Side-chain replacements in a nanobody designed against a HigA2-like protein

An arginine stands out in the binding site of the target, a HigA2-like helix-turn-helix domain-containing protein. From a helix beside an exposed strand, it hydrogen-bonds to the backbone of two nanobody loops, CDR1 and CDR3. All structures and binding changes described here come from computational prediction, not from experiment.

Target sequence: MASAVKKLKCGTSMERALNKRAADKVCDGVKKRLRNAIVAEIADKGYTNSEVCSMTCVPSSRVRELKEKQGDGFQLETLLRMAITLKLDVEMVAFWNHDVIKARVKIS

Starting nanobody: EVQLVESGGGLVQPGGSLRLSCAASGRTYNVDSMAWYRQAPGKGRELVAGITGGGSTNYADSVKGRFTISRDNAKNTLYLQMNSLRPEDTAVYYCAASSYVGYDPHIFREEFMDYWGQGTLVTVSS

Here is the predicted structure of the unmutated complex.
Amino acid sequence: MASAVKKLKCGTSMERALNKRAADKVCDGVKKRLRNAIVAEIADKGYTNSEVCSMTCVPSSRVRELKEKQGDGFQLETLLRMAITLKLDVEMVAFWNHDVIKARVKIS
Amino acid sequence: EVQLVESGGGLVQPGGSLRLSCAASGRTYNVDSMAWYRQAPGKGRELVAGITGGGSTNYADSVKGRFTISRDNAKNTLYLQMNSLRPEDTAVYYCAASSYVGYDPHIFREEFMDYWGQGTLVTVSS
């Protein structure tokens, strides 16, 4: 039987806070990129909120909220699912190294 | 696809000013950070100034206080105001843009710039 994976202690309390903040900023940026691409696609295709609801299974009121609120109330998974069901191609590559956390995101 | 087109280069006397523009078109929602690079004859390409989508700026030490980077997100246009120009500022100036979402100052590294313009020549000479 494989032994349980020991929970590893992260770096110092300051290092942990800085790493989390950096990662959260990248995640927030990815969400904004997805939201902006979704809104642009809806506008480009002229979809109504009802049509978006039909395609994405996201209620029309939430589609309106997305258009108005920068996506702050949406989880990354939800935004990604919306992009996929709207048939946008999403490329996401996350890189980590000792002094840089970043993601490359292209949506088309 | 994002395309970048520079304009505003030219010949100017030492101490003069120029304003460079870079128009971005296409899927501009894929762009966050933008930058100006320059390449003098026989030299490598170097960062001049960068600006994030949120407005944070970074300048090369050699241009601080003389150059100002700005962007108009509504027009998808990047600007470089160049004042007090010197002969060593002579170079081809390139507009560059990044599809990376990343934390400050590393985002302006040349390797993270996915989109490049053709360049515009600035010559500072009497």

Numbering is sequential along each chain and follows no antibody scheme. The arginine, target Arg33, engages binder Tyr29, Asn30 and Ser99, while binder Ser99 and Val101 pair backbone to backbone with target Val105 and Ala103. Each variant is made from and compared with the working design, the best so far.

(1) Changing binder Tyr100 to Glu is predicted to diminish binding. The CDR3 tyrosine lies against target Phe95, Lys102 and Arg104, and the variant cannot be placed reliably on the target. Although two of those neighbours are positive, a negative charge seems a poor substitute for nonpolar surface.

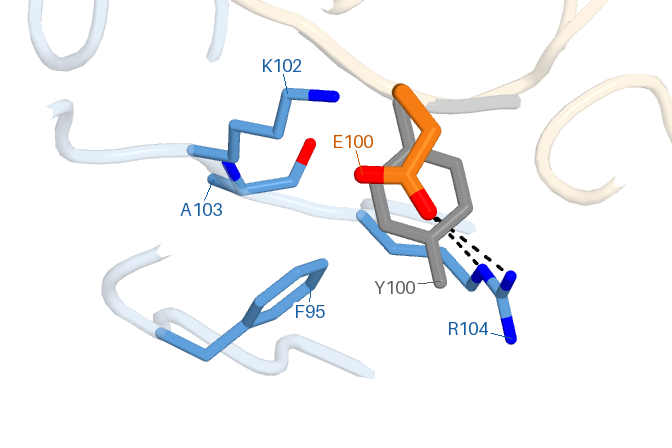
Binder Tyr100 to Glu beside target Phe95, Lys102 and Arg104, with the old side chain gray, the new one orange and target residues blue. Each close-up shows one of several predicted models, with close polar atoms joined by dashes; the text counts only contacts that most of the models share.

(2) With binder Tyr103 to Phe and Tyr115 to Arg, both in CDR3, predicted affinity falls. Tyr103 rests on target Lys25, whereas Tyr115 only grazes target Lys106. No dependable complex emerges, and the lost hydroxyl cannot be separated from the added charge as a cause.

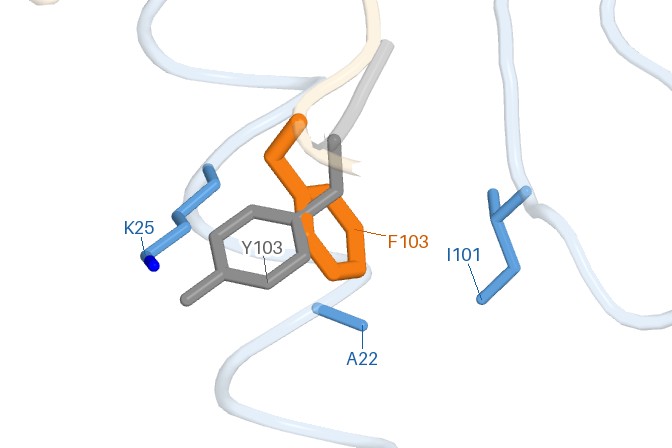
Binder Tyr103 to Phe, with target Ala22, Lys25 and Ile101.

(3) The variant carrying binder Asn30 to Trp underperforms badly in silico. In CDR1, Asn30 touches target Lys106 and hydrogen-bonds to the backbone of target Ile107. The variant's placement is uncertain, but a bulky indole probably cannot reproduce this compact polar contact.

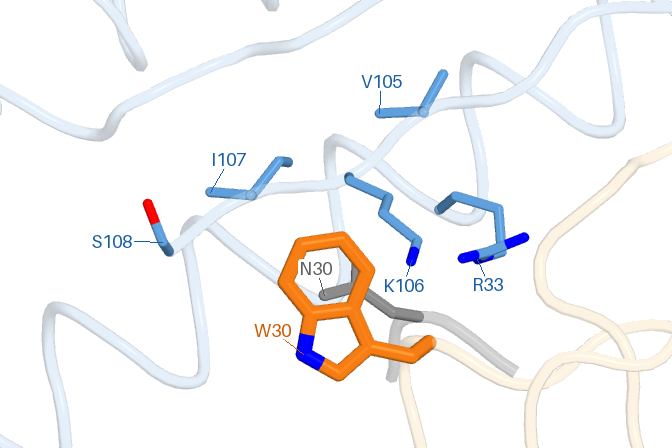
Binder Asn30 to Trp, near target Arg33, Lys106 and Ile107.

(4) Changing binder Asn30 to Lys is predicted to diminish binding sharply. No reliable arrangement is found. Lysine may be too long to keep the hydrogen bond to target Ile107, and it would bring positive charge near target Arg33 and Lys106.

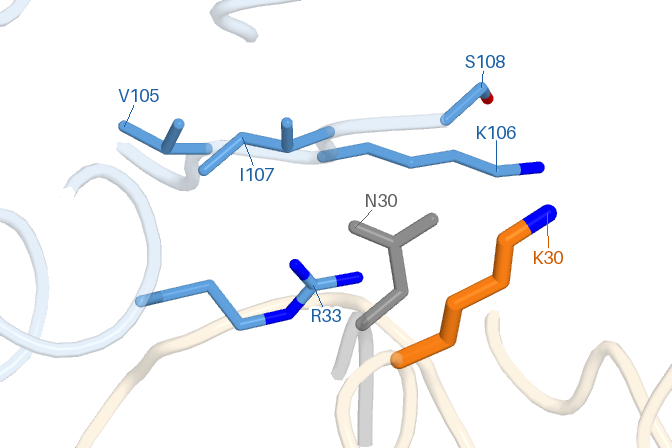
Binder Asn30 to Lys, near target Arg33, Lys106 and Ile107.

(5) With binder Val101 to Ile, predicted affinity rises. Isoleucine keeps valine's contacts with target Val26 and Gly29 and its backbone bond to Ala103, and also reaches target Val30, Arg33 and Val105. Binder Tyr103 gains contact with target Val26. One extra carbon appears to fill a largely nonpolar space between helix and strand, and this variant becomes the working design.

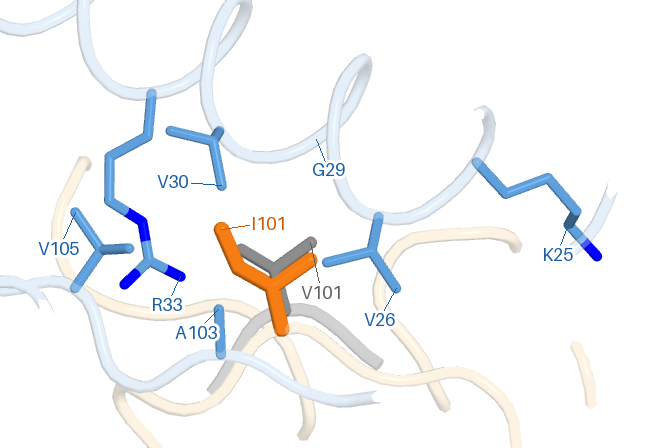
Binder Val101 to Ile, among target Val26, Gly29, Val30, Arg33 and Val105.

(6) Combining binder Ser99 to Tyr with Tyr100 to Phe gives a variant that greatly underperforms in silico. Ser99 bonds through its backbone to target Arg33 and Val105, and Tyr100 now lies on target Phe95 and Arg104. The new contacts cannot be modelled confidently. Crowding at position 99 is plausible, but neither replacement is tested alone.

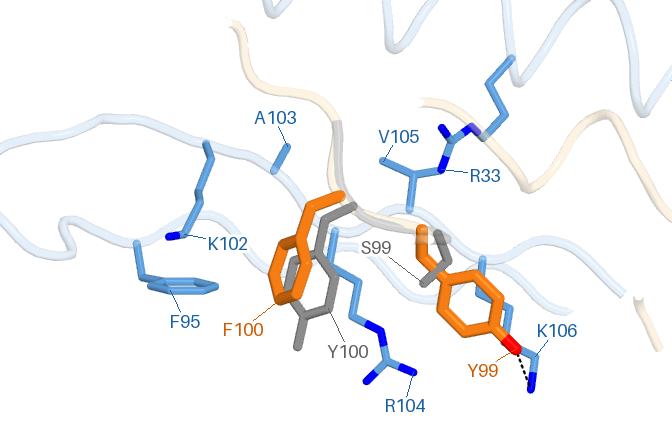
Binder Ser99 to Tyr and Tyr100 to Phe, with target Arg33, Phe95, Arg104 and Val105.

(7) Binder Ser99 to Gln is predicted to diminish binding. Glutamine retains both backbone bonds and the contact with target Lys106, and adds packing and a hydrogen bond with target Arg104. These contacts do not explain the decline, a reminder that an extra hydrogen bond need not help.

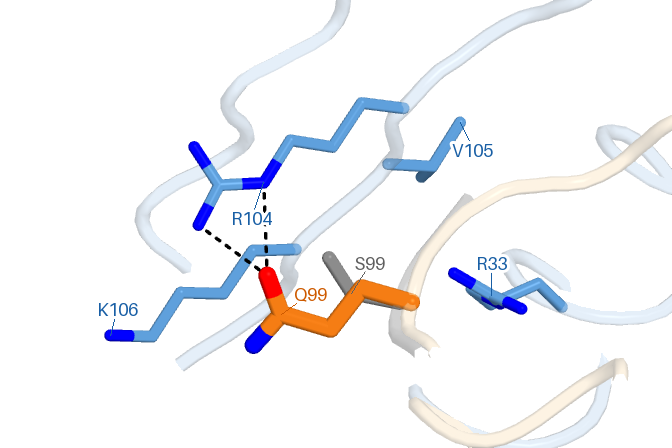
Binder Ser99 to Gln, beside target Arg33, Arg104, Val105 and Lys106.

(8) With binder Ser99 to Arg, predicted affinity falls steeply. Serine's contacts with target Arg33, Val105 and Lys106 give way to an uncertain complex. A long, positive side chain probably suffers both crowding and repulsion among these basic neighbours.

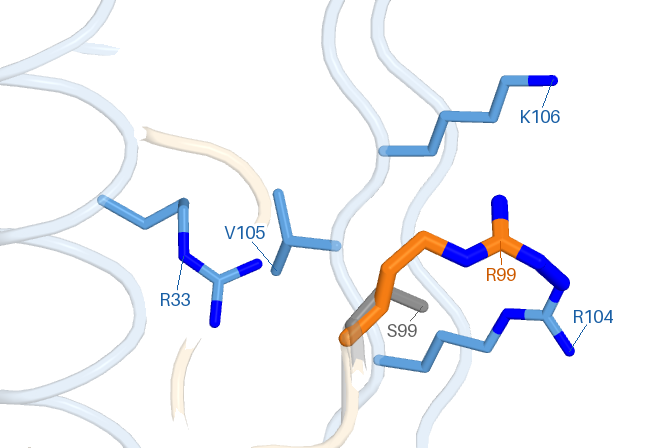
Binder Ser99 to Arg, beside target Arg33, Arg104, Val105 and Lys106.

(9) The binder Tyr100 to Pro variant underperforms in silico. Proline still touches target Arg104 but loses Phe95. Binder Ile101 loses target Val26 and Val105, and binder Ser99 loses target Lys106, although Ser99 gains a hydrogen bond to target Arg33 and binder Phe112 reaches target Asn97. Proline's constrained backbone may shift its neighbours out of their preferred fit.

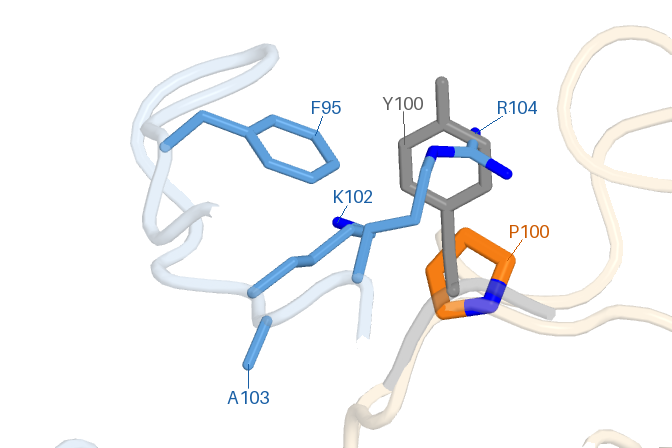
Binder Tyr100 to Pro, with target Phe95, Lys102 and Arg104.

(10) Together, binder Asn30 to Asp and Tyr103 to His are predicted to diminish binding greatly. Asn30 bonds to the backbone of target Ile107, and Tyr103 touches target Lys25 and Val26; the variant yields no trustworthy structure. Aspartate lacks asparagine's side-chain hydrogen-bond donor, which could matter, but the histidine may also contribute.

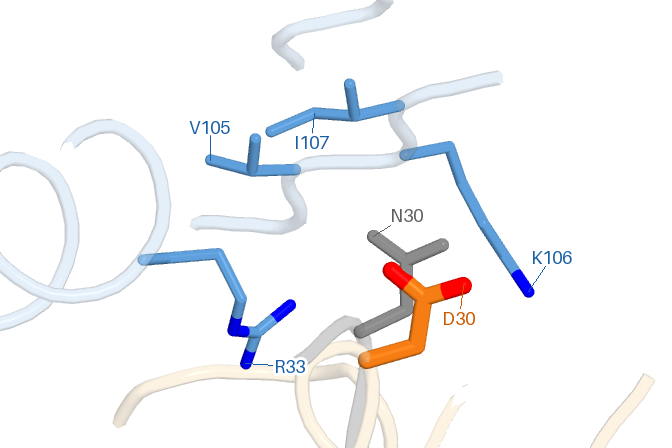
Binder Asn30 to Asp, near target Arg33, Lys106 and Ile107.

(11) On changing binder Tyr29 to Ile, predicted affinity falls sharply. The tyrosine spans target Asn36, Ala37 and Ala40 on the helix and Ile107 on the strand. The variant has no clear placement, and a shorter, branched side chain probably cannot cover the same surface.

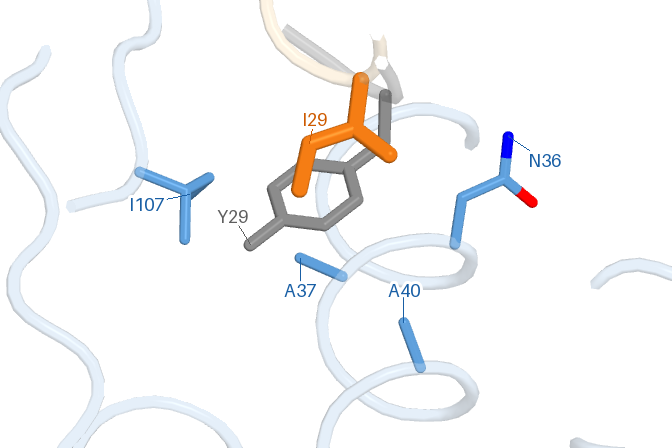
Binder Tyr29 to Ile, with target Asn36, Ala37, Ala40 and Ile107.

(12) The variant with binder Tyr100 to Trp underperforms in silico. The larger ring keeps tyrosine's contacts with target Phe95 and Arg104 and adds Val93, Lys102 and Ala103. The contacts offer no explanation for the loss, though accommodating the ring might strain the loop.

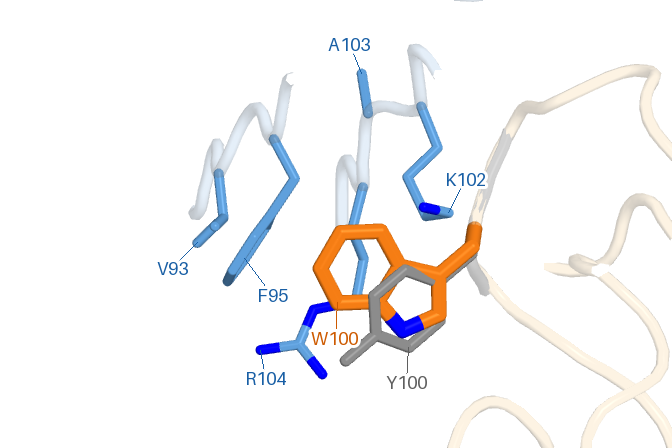
Binder Tyr100 to Trp, among target Val93, Phe95, Lys102 and Arg104.

(13) Pairing binder Arg27 to Ser with Tyr29 to Trp is predicted to diminish binding severely. Arg27 touches target Ser108, whereas serine makes no lasting contact. Tryptophan keeps tyrosine's partners and adds a hydrogen bond to the backbone of target Ile107, while binder Tyr103 loses target Val26. The missing arginine, the larger ring or both could be responsible.

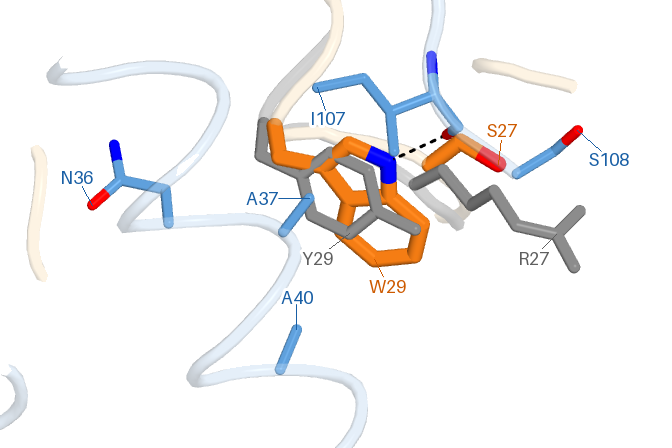
Binder Arg27 to Ser and Tyr29 to Trp, with target Asn36, Ala40, Ile107 and Ser108.

(14) With binder Ile101 to Tyr, predicted affinity falls by a wide margin. Isoleucine nestles among target Val26, Gly29, Val30, Arg33 and Val105, and the tyrosine variant cannot be positioned with confidence. A space that accepts valine and favors isoleucine is probably too tight for an aromatic ring with a polar tip.

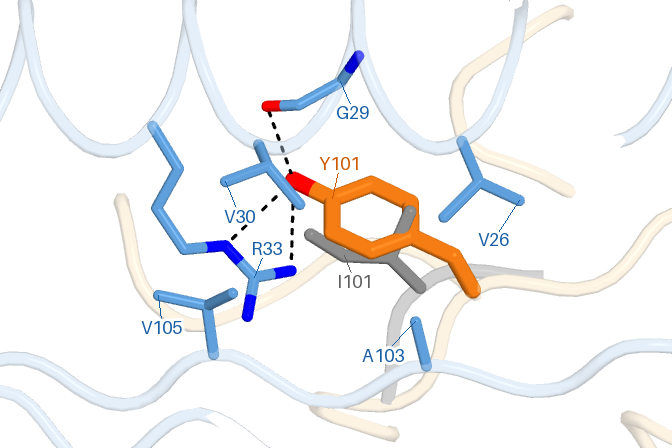
Binder Ile101 to Tyr, among target Val26, Gly29, Val30, Arg33 and Val105.

(15) Binder Tyr100 to Ile is predicted to boost binding. The side chain keeps target Arg104 and trades Phe95 for Lys102. Binder Asp104 gains a salt bridge to target Lys102, binder His106 reaches target His98, and binder Tyr29 bonds to the backbone of target Ile107. Binder Tyr103 and Phe112 lose their packing. Isoleucine's strong preference for an extended backbone may suit a position between two strand-pairing residues. The replacement joins Ile101 in the working design.

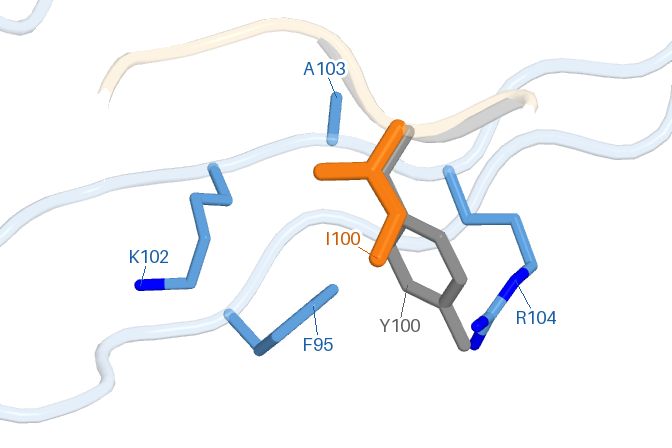
Binder Tyr100 to Ile, with target Phe95, Lys102 and Arg104.

(16) The variant combining binder Tyr103 to Asp and Phe112 to Pro outperforms the working design in silico. Both aromatic residues only brush the target beforehand. Asp103 makes no persistent contact, but the Pro112 backbone hydrogen-bonds to target Arg104, and binder Glu110 gains hydrogen bonds to target Asn97 and His98. The loop may settle differently, though neither replacement can be credited alone. Both are kept.

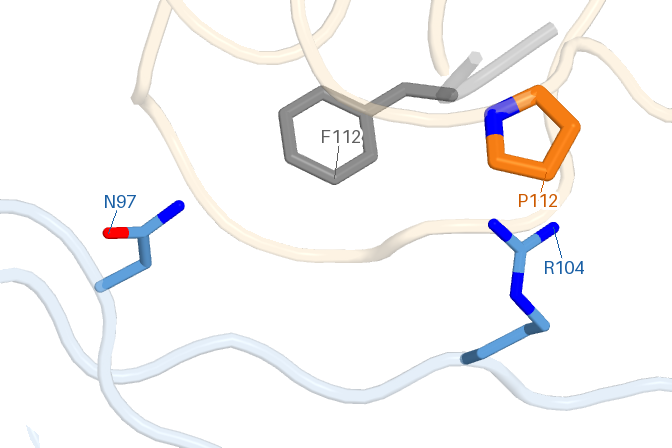
Binder Phe112 to Pro, beside target Asn97 and Arg104.

Variant 16 is the best design overall, carrying Tyr100 to Ile, Val101 to Ile, Tyr103 to Asp and Phe112 to Pro. It far outperforms the starting nanobody in silico, and its interface is modelled with confidence.

Final nanobody: EVQLVESGGGLVQPGGSLRLSCAASGRTYNVDSMAWYRQAPGKGRELVAGITGGGSTNYADSVKGRFTISRDNAKNTLYLQMNSLRPEDTAVYYCAASSIIGDDPHIFREEPMDYWGQGTLVTVSS

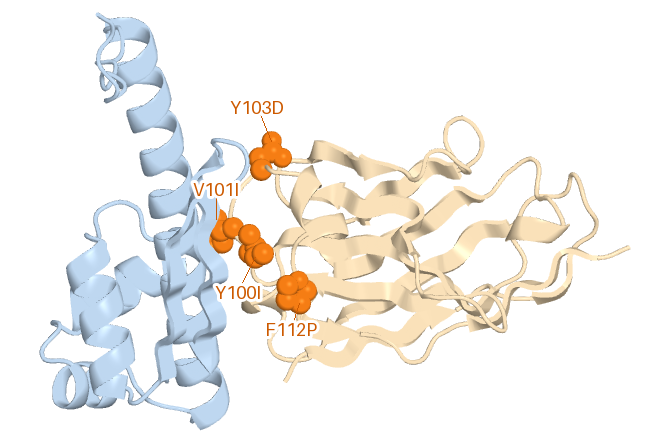
The final complex, with the target pale blue, the binder pale orange and side chains that differ from the start as orange spheres.

The predictions favor a binder that pairs CDR3 with the target strand at Ala103 and Val105 while offering backbone groups to target Arg33. Along this stretch of the binder, they prefer a small serine at 99 and branched, nonpolar isoleucines at 100 and 101, the latter reaching between helix and strand. In CDR1 they favor aromatic Tyr29 against the helix and the compact amide of Asn30 at the strand; support for Arg27 rests only on a paired replacement.

Acidic CDR3 residues complete the modelled interface. Binder Asp104 forms a salt bridge with target Lys102, binder Glu111 with target Arg104, and binder Asp114 with target Arg104 and Lys106, although none is tested by replacement. The predictions argue against long or positive side chains at binder positions 30 and 99, isoleucine at 29, tyrosine at 101, and glutamate, proline or tryptophan at 100. Side chains that fit around the backbone pairing fare better than those that merely touch more of the target.